# Interface mutations in a minibinder against a thioredoxin-like protein

The target was a bacterial thioredoxin-like fold domain-containing protein.

Target sequence: MIDMLFITVPNCAQCAKAKHVIEKVQPDFPELKVEYIDVTVHPEILQQYRVLSAPGIVLNGKLEYTGGLEEDAFRERLRQLSGA

Starting binder sequence: SELLERFFRFFMRTFRLIRQGRGRRARRLIRESLRILKEVRREMGEDGKAEARVAFFAKVFDWLIRNQ

The two are predicted to dock like this:
Amino acid sequence: MIDMLFITVPNCAQCAKAKHVIEKVQPDFPELKVEYIDVTVHPEILQQYRVLSAPGIVLNGKLEYTGGLEEDAFRERLRQLSGA
Amino acid sequence: SELLERFFRFFMRTFRLIRQGRGRRARRLIRESLRILKEVRREMGEDGKAEARVAFFAKVFDWLIRNQ
């Protein structure tokens, strides 16, 4: 089981690009569960995970990426988390 | 870092004041929060990324104020 928090802000180009990556990748990893967290609604999330730029990508409780998401790196990380 | 912990404490205090409609007090705390964040950049030795972090949080605060 892979739990992902996607920490996003409005009007964020890197957030939109990262969301596209997630949508493209998610069908290949049915164990991936994604929760979208809007910082303007839940700003405490920035303190919780010590996020300093958007988007923030948390996988199984650990902040893995900030500021963007690259498809190949994301797939490789998901394979590691699934096969472990 | 202890400075980053202090920044986030001020950030959350600022957020709560904005939600309470106390924008004048929140503005002062925003300035203090951003000043602390600049000090964090000096400790981390990442001056090139520090302006982006300050700009990011300035936008977050602006968003919170405008949407209250």
């Amino acid at each position: 089981m892979i739990d992902m928090l996607f920490i996003t802000v409005p009007n964020c180009a890197q957030c939109a690009k990262a969301k596209h990556v997630i949508e493209k990748v998610q069908p290949d990893f049915p164990e991936l569960k994604v929760e979208y967290i809007d910082v303007t609604v839940h700003p405490e999330i920035l303190q919780q995970y010590r996020v300093l730029s958007a988007p923030g990508i948390v996988l199984n409780g650990k902040l893995e990426y900030t500021g963007g998401l690259e498809e190949d790196a994301f797939r490789e990380r998901l394979r590691q988390l699934s096969g472990a | 870092s202890e400075l980053l912990e202090r920044f986030f404490r001020f950030f959350m205090r600022t957020f709560r004041l904005i939600r309470q409609g106390r924008g004048r007090r929140a503005r002062r705390l925003i300035r203090e929060s951003l000043r602390i964040l600049k000090e964090v950049r000096r400790e981390m030795g990442e001056d090139g990324k520090a302006e982006a972090r300050v700009a990011f949080f300035a936008k977050v605060f602006d968003w919170l104020i405008r949407n209250q």

All structures and outcomes described here were predicted computationally and were not verified by experiment.

## 1. F to I at position 8

Once F to I at position 8 was introduced, the binder was predicted to bind far more loosely than the starting design, which remained the running best. F8, on the binder's first helix, had rested against target residues L46, Q47, R50 and L52. The isoleucine variant could not be placed reliably on the target, perhaps because a short side chain branched near the backbone fitted this patch poorly.

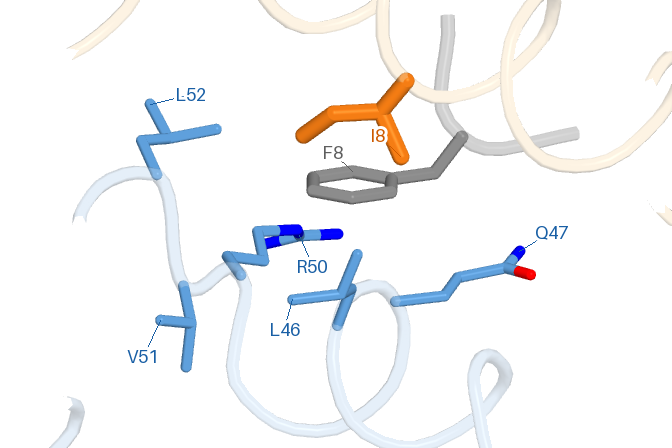
F to I at position 8, with the old side chain in gray, the new one in orange and target residues L46, Q47, R50, V51 and L52 in blue. Here and below, any dashes link polar atoms that lie close in one sampled model; the text goes by what most predictions agree on, which may be fewer bonds.

## 2. F to M at position 8

Predicted binding after F to M at position 8 was weaker, and F8 was kept. The loss was smaller than with isoleucine, possibly because flexible methionine could fill more of the space left by the ring. The bound arrangement was again uncertain, however, so no contacts supported that reading.

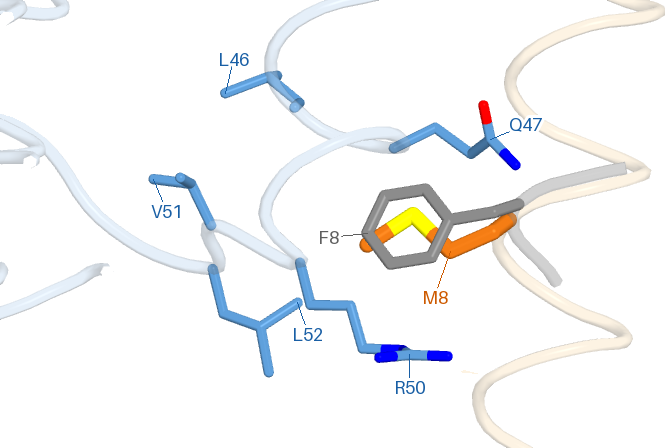
F to M at position 8, beside target residues L46, Q47, R50 and L52.

## 3. W to E at position 63

The computed effect of W to E at position 63 was to strengthen binding, and the variant became the running best. W63, on the third helix, had lain against target P10 and T40. Glutamate kept the contact with P10 and added a hydrogen bond to target N11. Nearby, binder K59 settled against target V9 and N11 and hydrogen-bonded to the N11 backbone, while binder M12 lost target Q47. This loop appeared to suit polar partners better than a bulky ring.

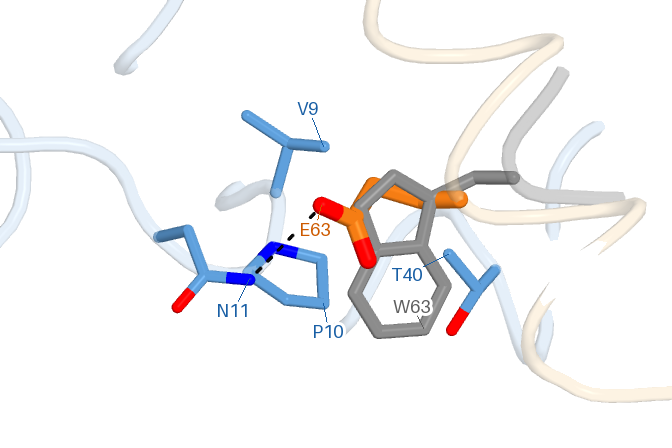
W to E at position 63, with target residues V9, P10, N11 and T40.

## 4. F to R at position 11

Predicted affinity after F to R at position 11 stood far below that of the running best, and the mutation was dropped. F11, on the first helix, had covered P43 and L46 of a target helix. No dependable complex emerged with arginine, whose charge was probably ill suited to these nonpolar side chains.

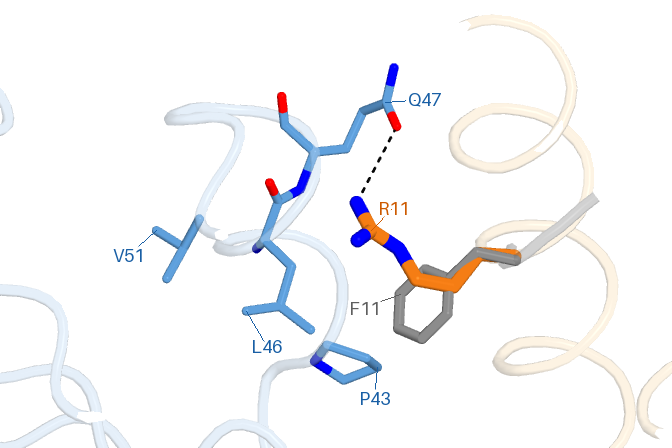
F to R at position 11, near target residues P43, L46, Q47 and V51.

## 5. L to I at position 4 and F to R at position 8

With L to I at position 4 and F to R at position 8, the binder's modelled hold on the target loosened greatly, and neither mutation was kept. Binder L4 and F8 had both contacted target R50 from the first helix, but the variant's placement was uncertain. Exchanging a ring for a positive charge beside R50 was a plausible cause, although the effects of the two mutations could not be separated.

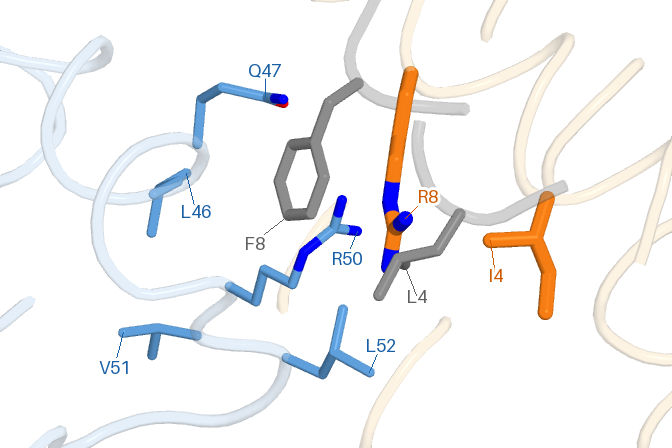
L to I at position 4 and F to R at position 8, with target residues L46, Q47, R50 and L52.

## 6. L to K at position 4 and F to Q at position 11

Assessed with L to K at position 4 and F to Q at position 11, the binder was predicted to fall far short of the running best, which was retained. L4 had met target R50, and F11 target P43 and L46, whereas neither replacement stayed in contact with the target. Other contacts shifted too, with binder M12 moving from target E44 to Q47. Together with step 4, this suggested a need for nonpolar bulk at position 11, though K4 may have contributed.

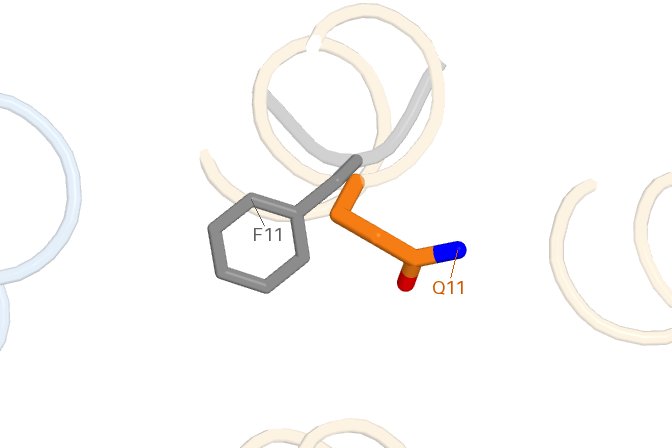
F to Q at position 11, with the old binder superimposed on the new pose and no target residue near enough to draw.

## 7. L to D at position 4

Once L to D at position 4 was made, the binder was expected to bind more loosely, so leucine stayed. Aspartate replaced the leucine's packing against target R50 with a salt bridge, and binder K59 gained a hydrogen bond to the backbone of target P10. Salt bridges compete with water, and this one may have been worth less than the nonpolar contact it displaced.

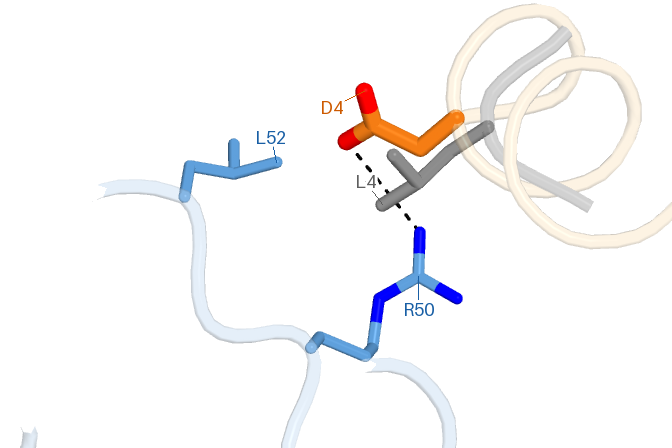
L to D at position 4, beside target residues R50 and L52.

## 8. E to R at position 63

Computed binding after E to R at position 63 was weaker, and glutamate was retained. Arginine only grazed target V9, P10, N11 and T40. The hydrogen bond from position 63 to N11 disappeared, as did the packing of binder K59 against that residue. A positive charge one helical turn from K59 may have unsettled the arrangement at this loop.

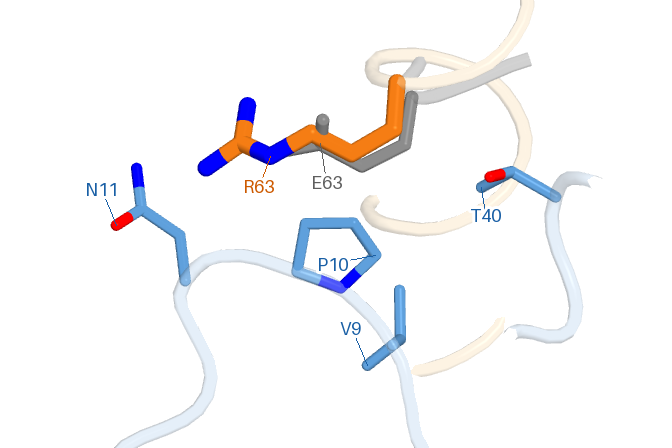
E to R at position 63, with target residues V9, P10, N11 and T40.

## 9. E to Q at position 63 and L to M at position 64

The joint effect of E to Q at position 63 and L to M at position 64 was to leave predicted binding about as it was, and the running best did not change. Q63 lay against target P10 and T40 but lacked the hydrogen bond to N11. M64 kept the leucine's contact with target T40 and also reached P43. The added packing may have offset the lost polar interaction.

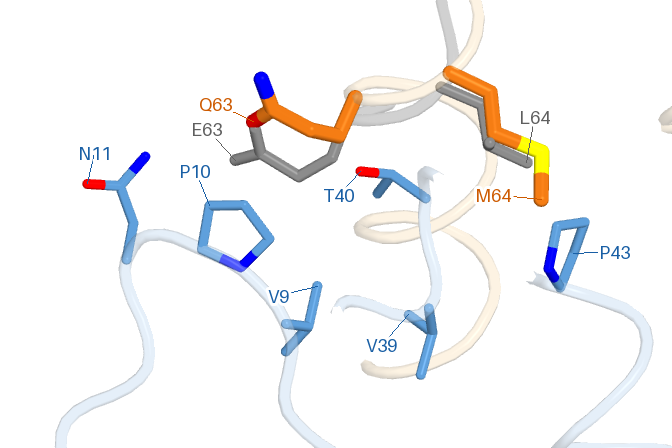
E to Q at position 63 and L to M at position 64, near target residues P10, N11, T40 and P43.

## 10. F to S at position 8

Modelled affinity after F to S at position 8 fell far below that of the running best, and the variant was set aside. It had no trustworthy bound structure. Small, polar serine presumably could not replace the surface that phenylalanine had offered to target L46, Q47, R50 and L52.

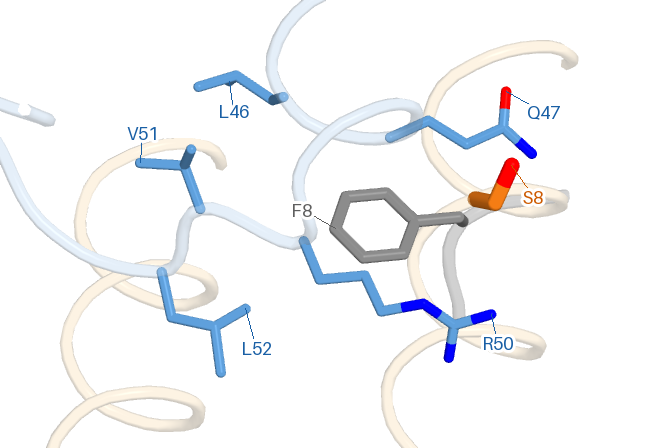
F to S at position 8, with the variant superimposed on the earlier design's pose beside target residues L46, Q47, R50 and L52.

## 11. F to L at position 8 and F to V at position 15

With F to L at position 8 and F to V at position 15, the predicted hold on the target was essentially unchanged, and the pair was not carried forward. Of the ring's former partners, L8 kept only target Q47, while V15, further along the first helix, still met target P43. Binder L4 gained target L52, binder M12 regained Q47, and binder R19 hydrogen-bonded to the backbone of target V41. Leucine thus seemed tolerable at position 8, although the second mutation could have masked a cost.

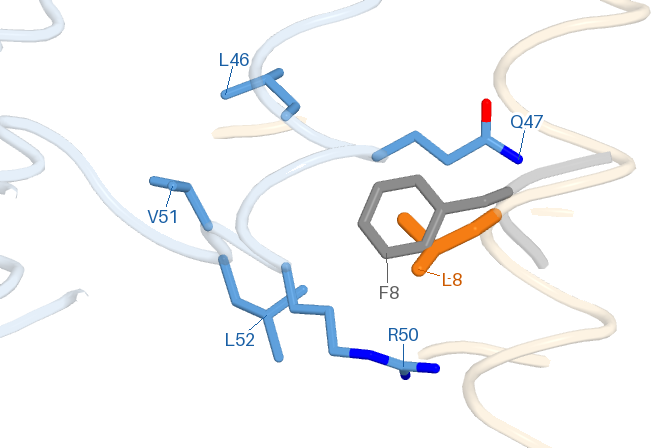
F to L at position 8, with target residues L46, Q47, R50 and L52.

## 12. R to M at position 41 and F to Y at position 57

Assessed with R to M at position 41 and F to Y at position 57, the binder was predicted to outperform the running best by a wide margin, and both mutations were adopted. Y57, on the third helix, preserved the ring's contacts with target L46 and L52 and added a hydrogen bond to the backbone of target V51. On the second helix, R41 had made no lasting contact, and M41 only brushed target L52, which binder F8 no longer reached. A hydroxyl satisfying the loop's backbone without sacrificing ring packing was an attractive explanation, but neither mutation was tested alone.

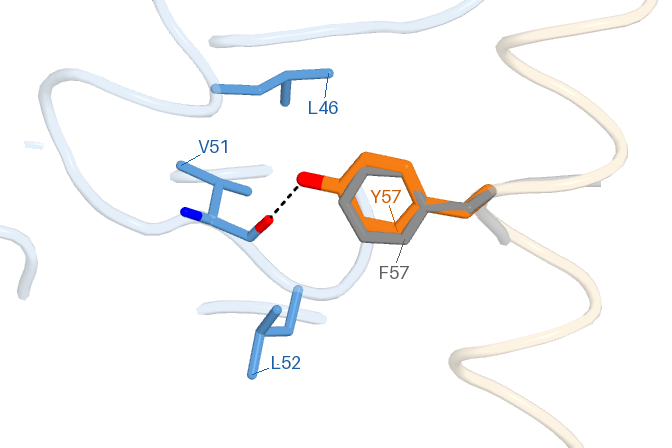
F to Y at position 57, beside target residues L46, V51 and L52.

## 13. E to R at position 5

Once E to R at position 5 was introduced, the binder was predicted to bind much as before, and E5 stayed. On the first helix, a salt bridge to target R50 gave way to a positive charge close to that same arginine. Tolerance of this reversal suggested that the pairing contributed little, perhaps because water screened the charges.

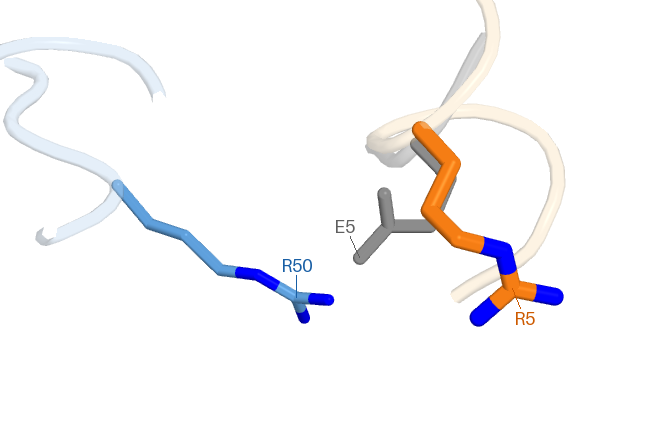
E to R at position 5, next to target residue R50.

## 14. F to V at position 15

Predicted binding after F to V at position 15, this time made alone, was stronger, and the variant became the running best. Valine contacted target P43 as phenylalanine had. Binder R19, one turn away, now also lay against P43 and hydrogen-bonded to the backbone of target T40 and V41. The smaller side chain probably gave R19 room to approach, consistent with the V41 bond seen in step 11.

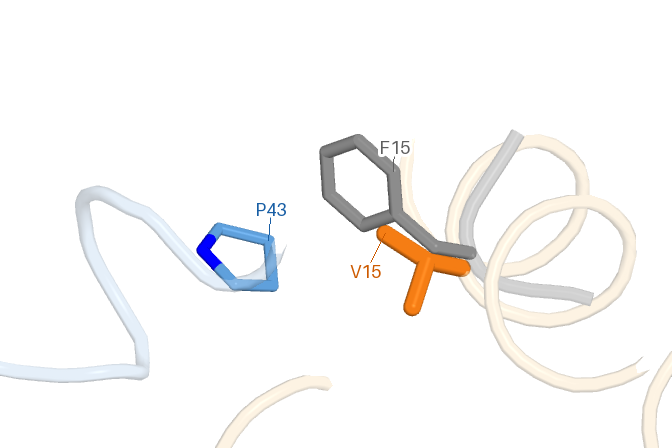
F to V at position 15, next to target residue P43.

## 15. L to W at position 4 and Y to W at position 57

The modelled effect of L to W at position 4 and Y to W at position 57 was to weaken binding severely, and both were discarded. W4 pressed against target R50 and L52, which leucine had only skimmed in the running best. W57 still met target L46 and L52 but lost the hydrogen bond to V51, while binder F56 and V60 lost target V9 and V39, respectively. Either larger ring could have disturbed the seating of the third helix.

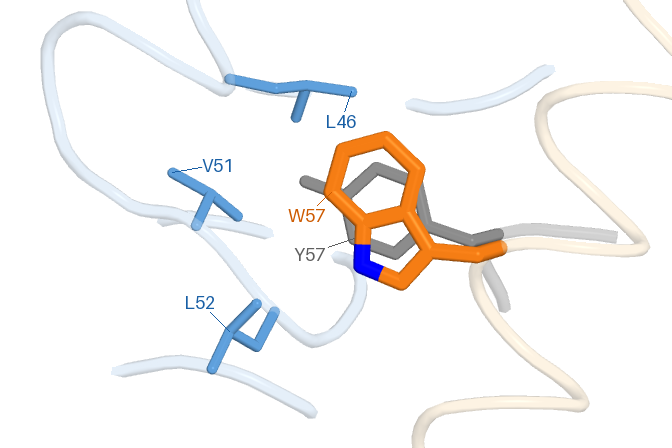
Y to W at position 57, with target residues L46, V51 and L52.

## 16. L to K at position 37 and R to N at position 66

Computed affinity after L to K at position 37 and R to N at position 66 stood far below that of the running best, so neither was retained. Position 37, on the second helix, made only marginal contact with target L52 before and after. Position 66, on the third, lost a faint contact with target N11. These contacts did not explain so large a loss, though lysine might have disrupted the binder's own core.

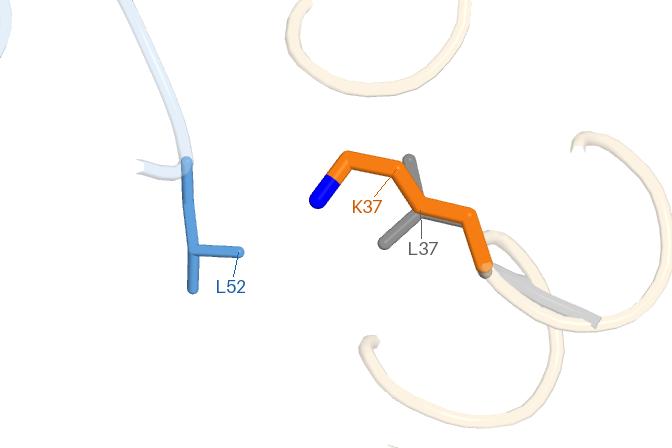
L to K at position 37, near target residue L52.

## 17. F to D at position 56

With F to D at position 56, the binder's predicted hold loosened sharply, and phenylalanine was kept. From the third helix, F56 had spanned target V9, L46, L52, S53 and A54. Aspartate offered only a hydrogen bond to S53, and binder V60 lost target L46. New contacts from binder M44 and R53 did not compensate, probably because a small, charged group left this largely nonpolar site unfilled.

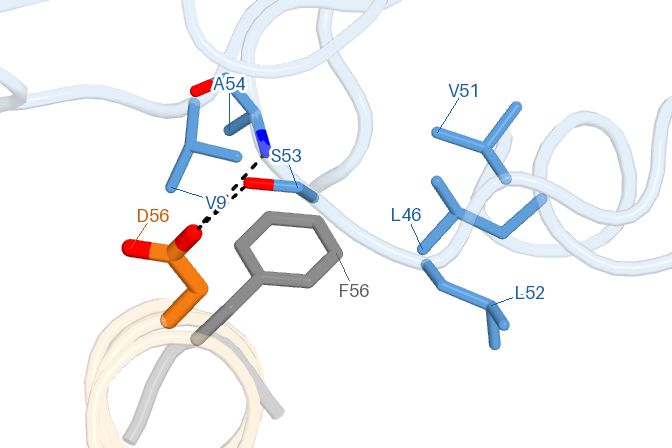
F to D at position 56, among target residues V9, L46, L52, S53 and A54.

## The best design and what the predictions favored

The best design overall came from step 14 and ranked far above the start in the predictions. It carried W to E at position 63, R to M at position 41, F to Y at position 57 and F to V at position 15.

Final binder sequence: SELLERFFRFFMRTVRLIRQGRGRRARRLIRESLRILKEVMREMGEDGKAEARVAFYAKVFDELIRNQ

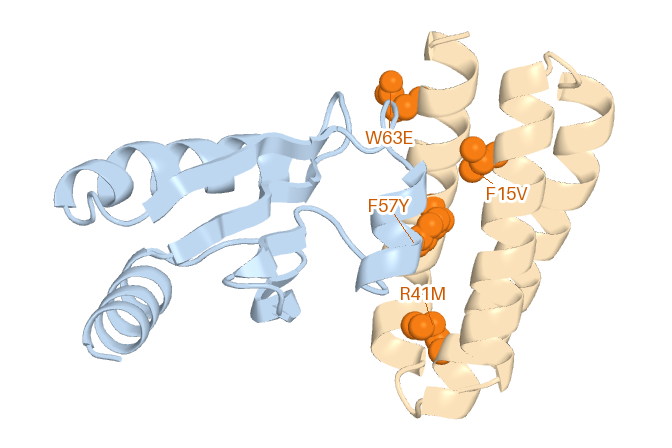
The final complex, with the target in pale blue, the binder in pale orange and the side chains that differ from the start as orange spheres.

The predictions favored an interface carried by binder F8, F11, F56 and Y57, whose rings gathered around target L46 and extended to P43 and L52. Tyrosine at position 57, introduced together with methionine at 41, also engaged the target backbone. Around this center, they favored a small nonpolar residue at position 15, with R19 reaching the backbone of target T40 and V41, and glutamate at position 63, with K59 alongside it at target N11. Glutamine at 63 was tolerated when paired with methionine at 64.

Salt bridges to target R50 from positions 4 and 5 brought no evident predicted benefit. Changes to avoid included charged or small polar replacements for the central phenylalanines, isoleucine or methionine at position 8, and arginine at 63, as well as the paired tryptophans at 4 and 57 and the paired mutations at 37 and 66. Overall, the predictions favored keeping the aromatic center intact and adding hydrogen bonds to the target loops around it.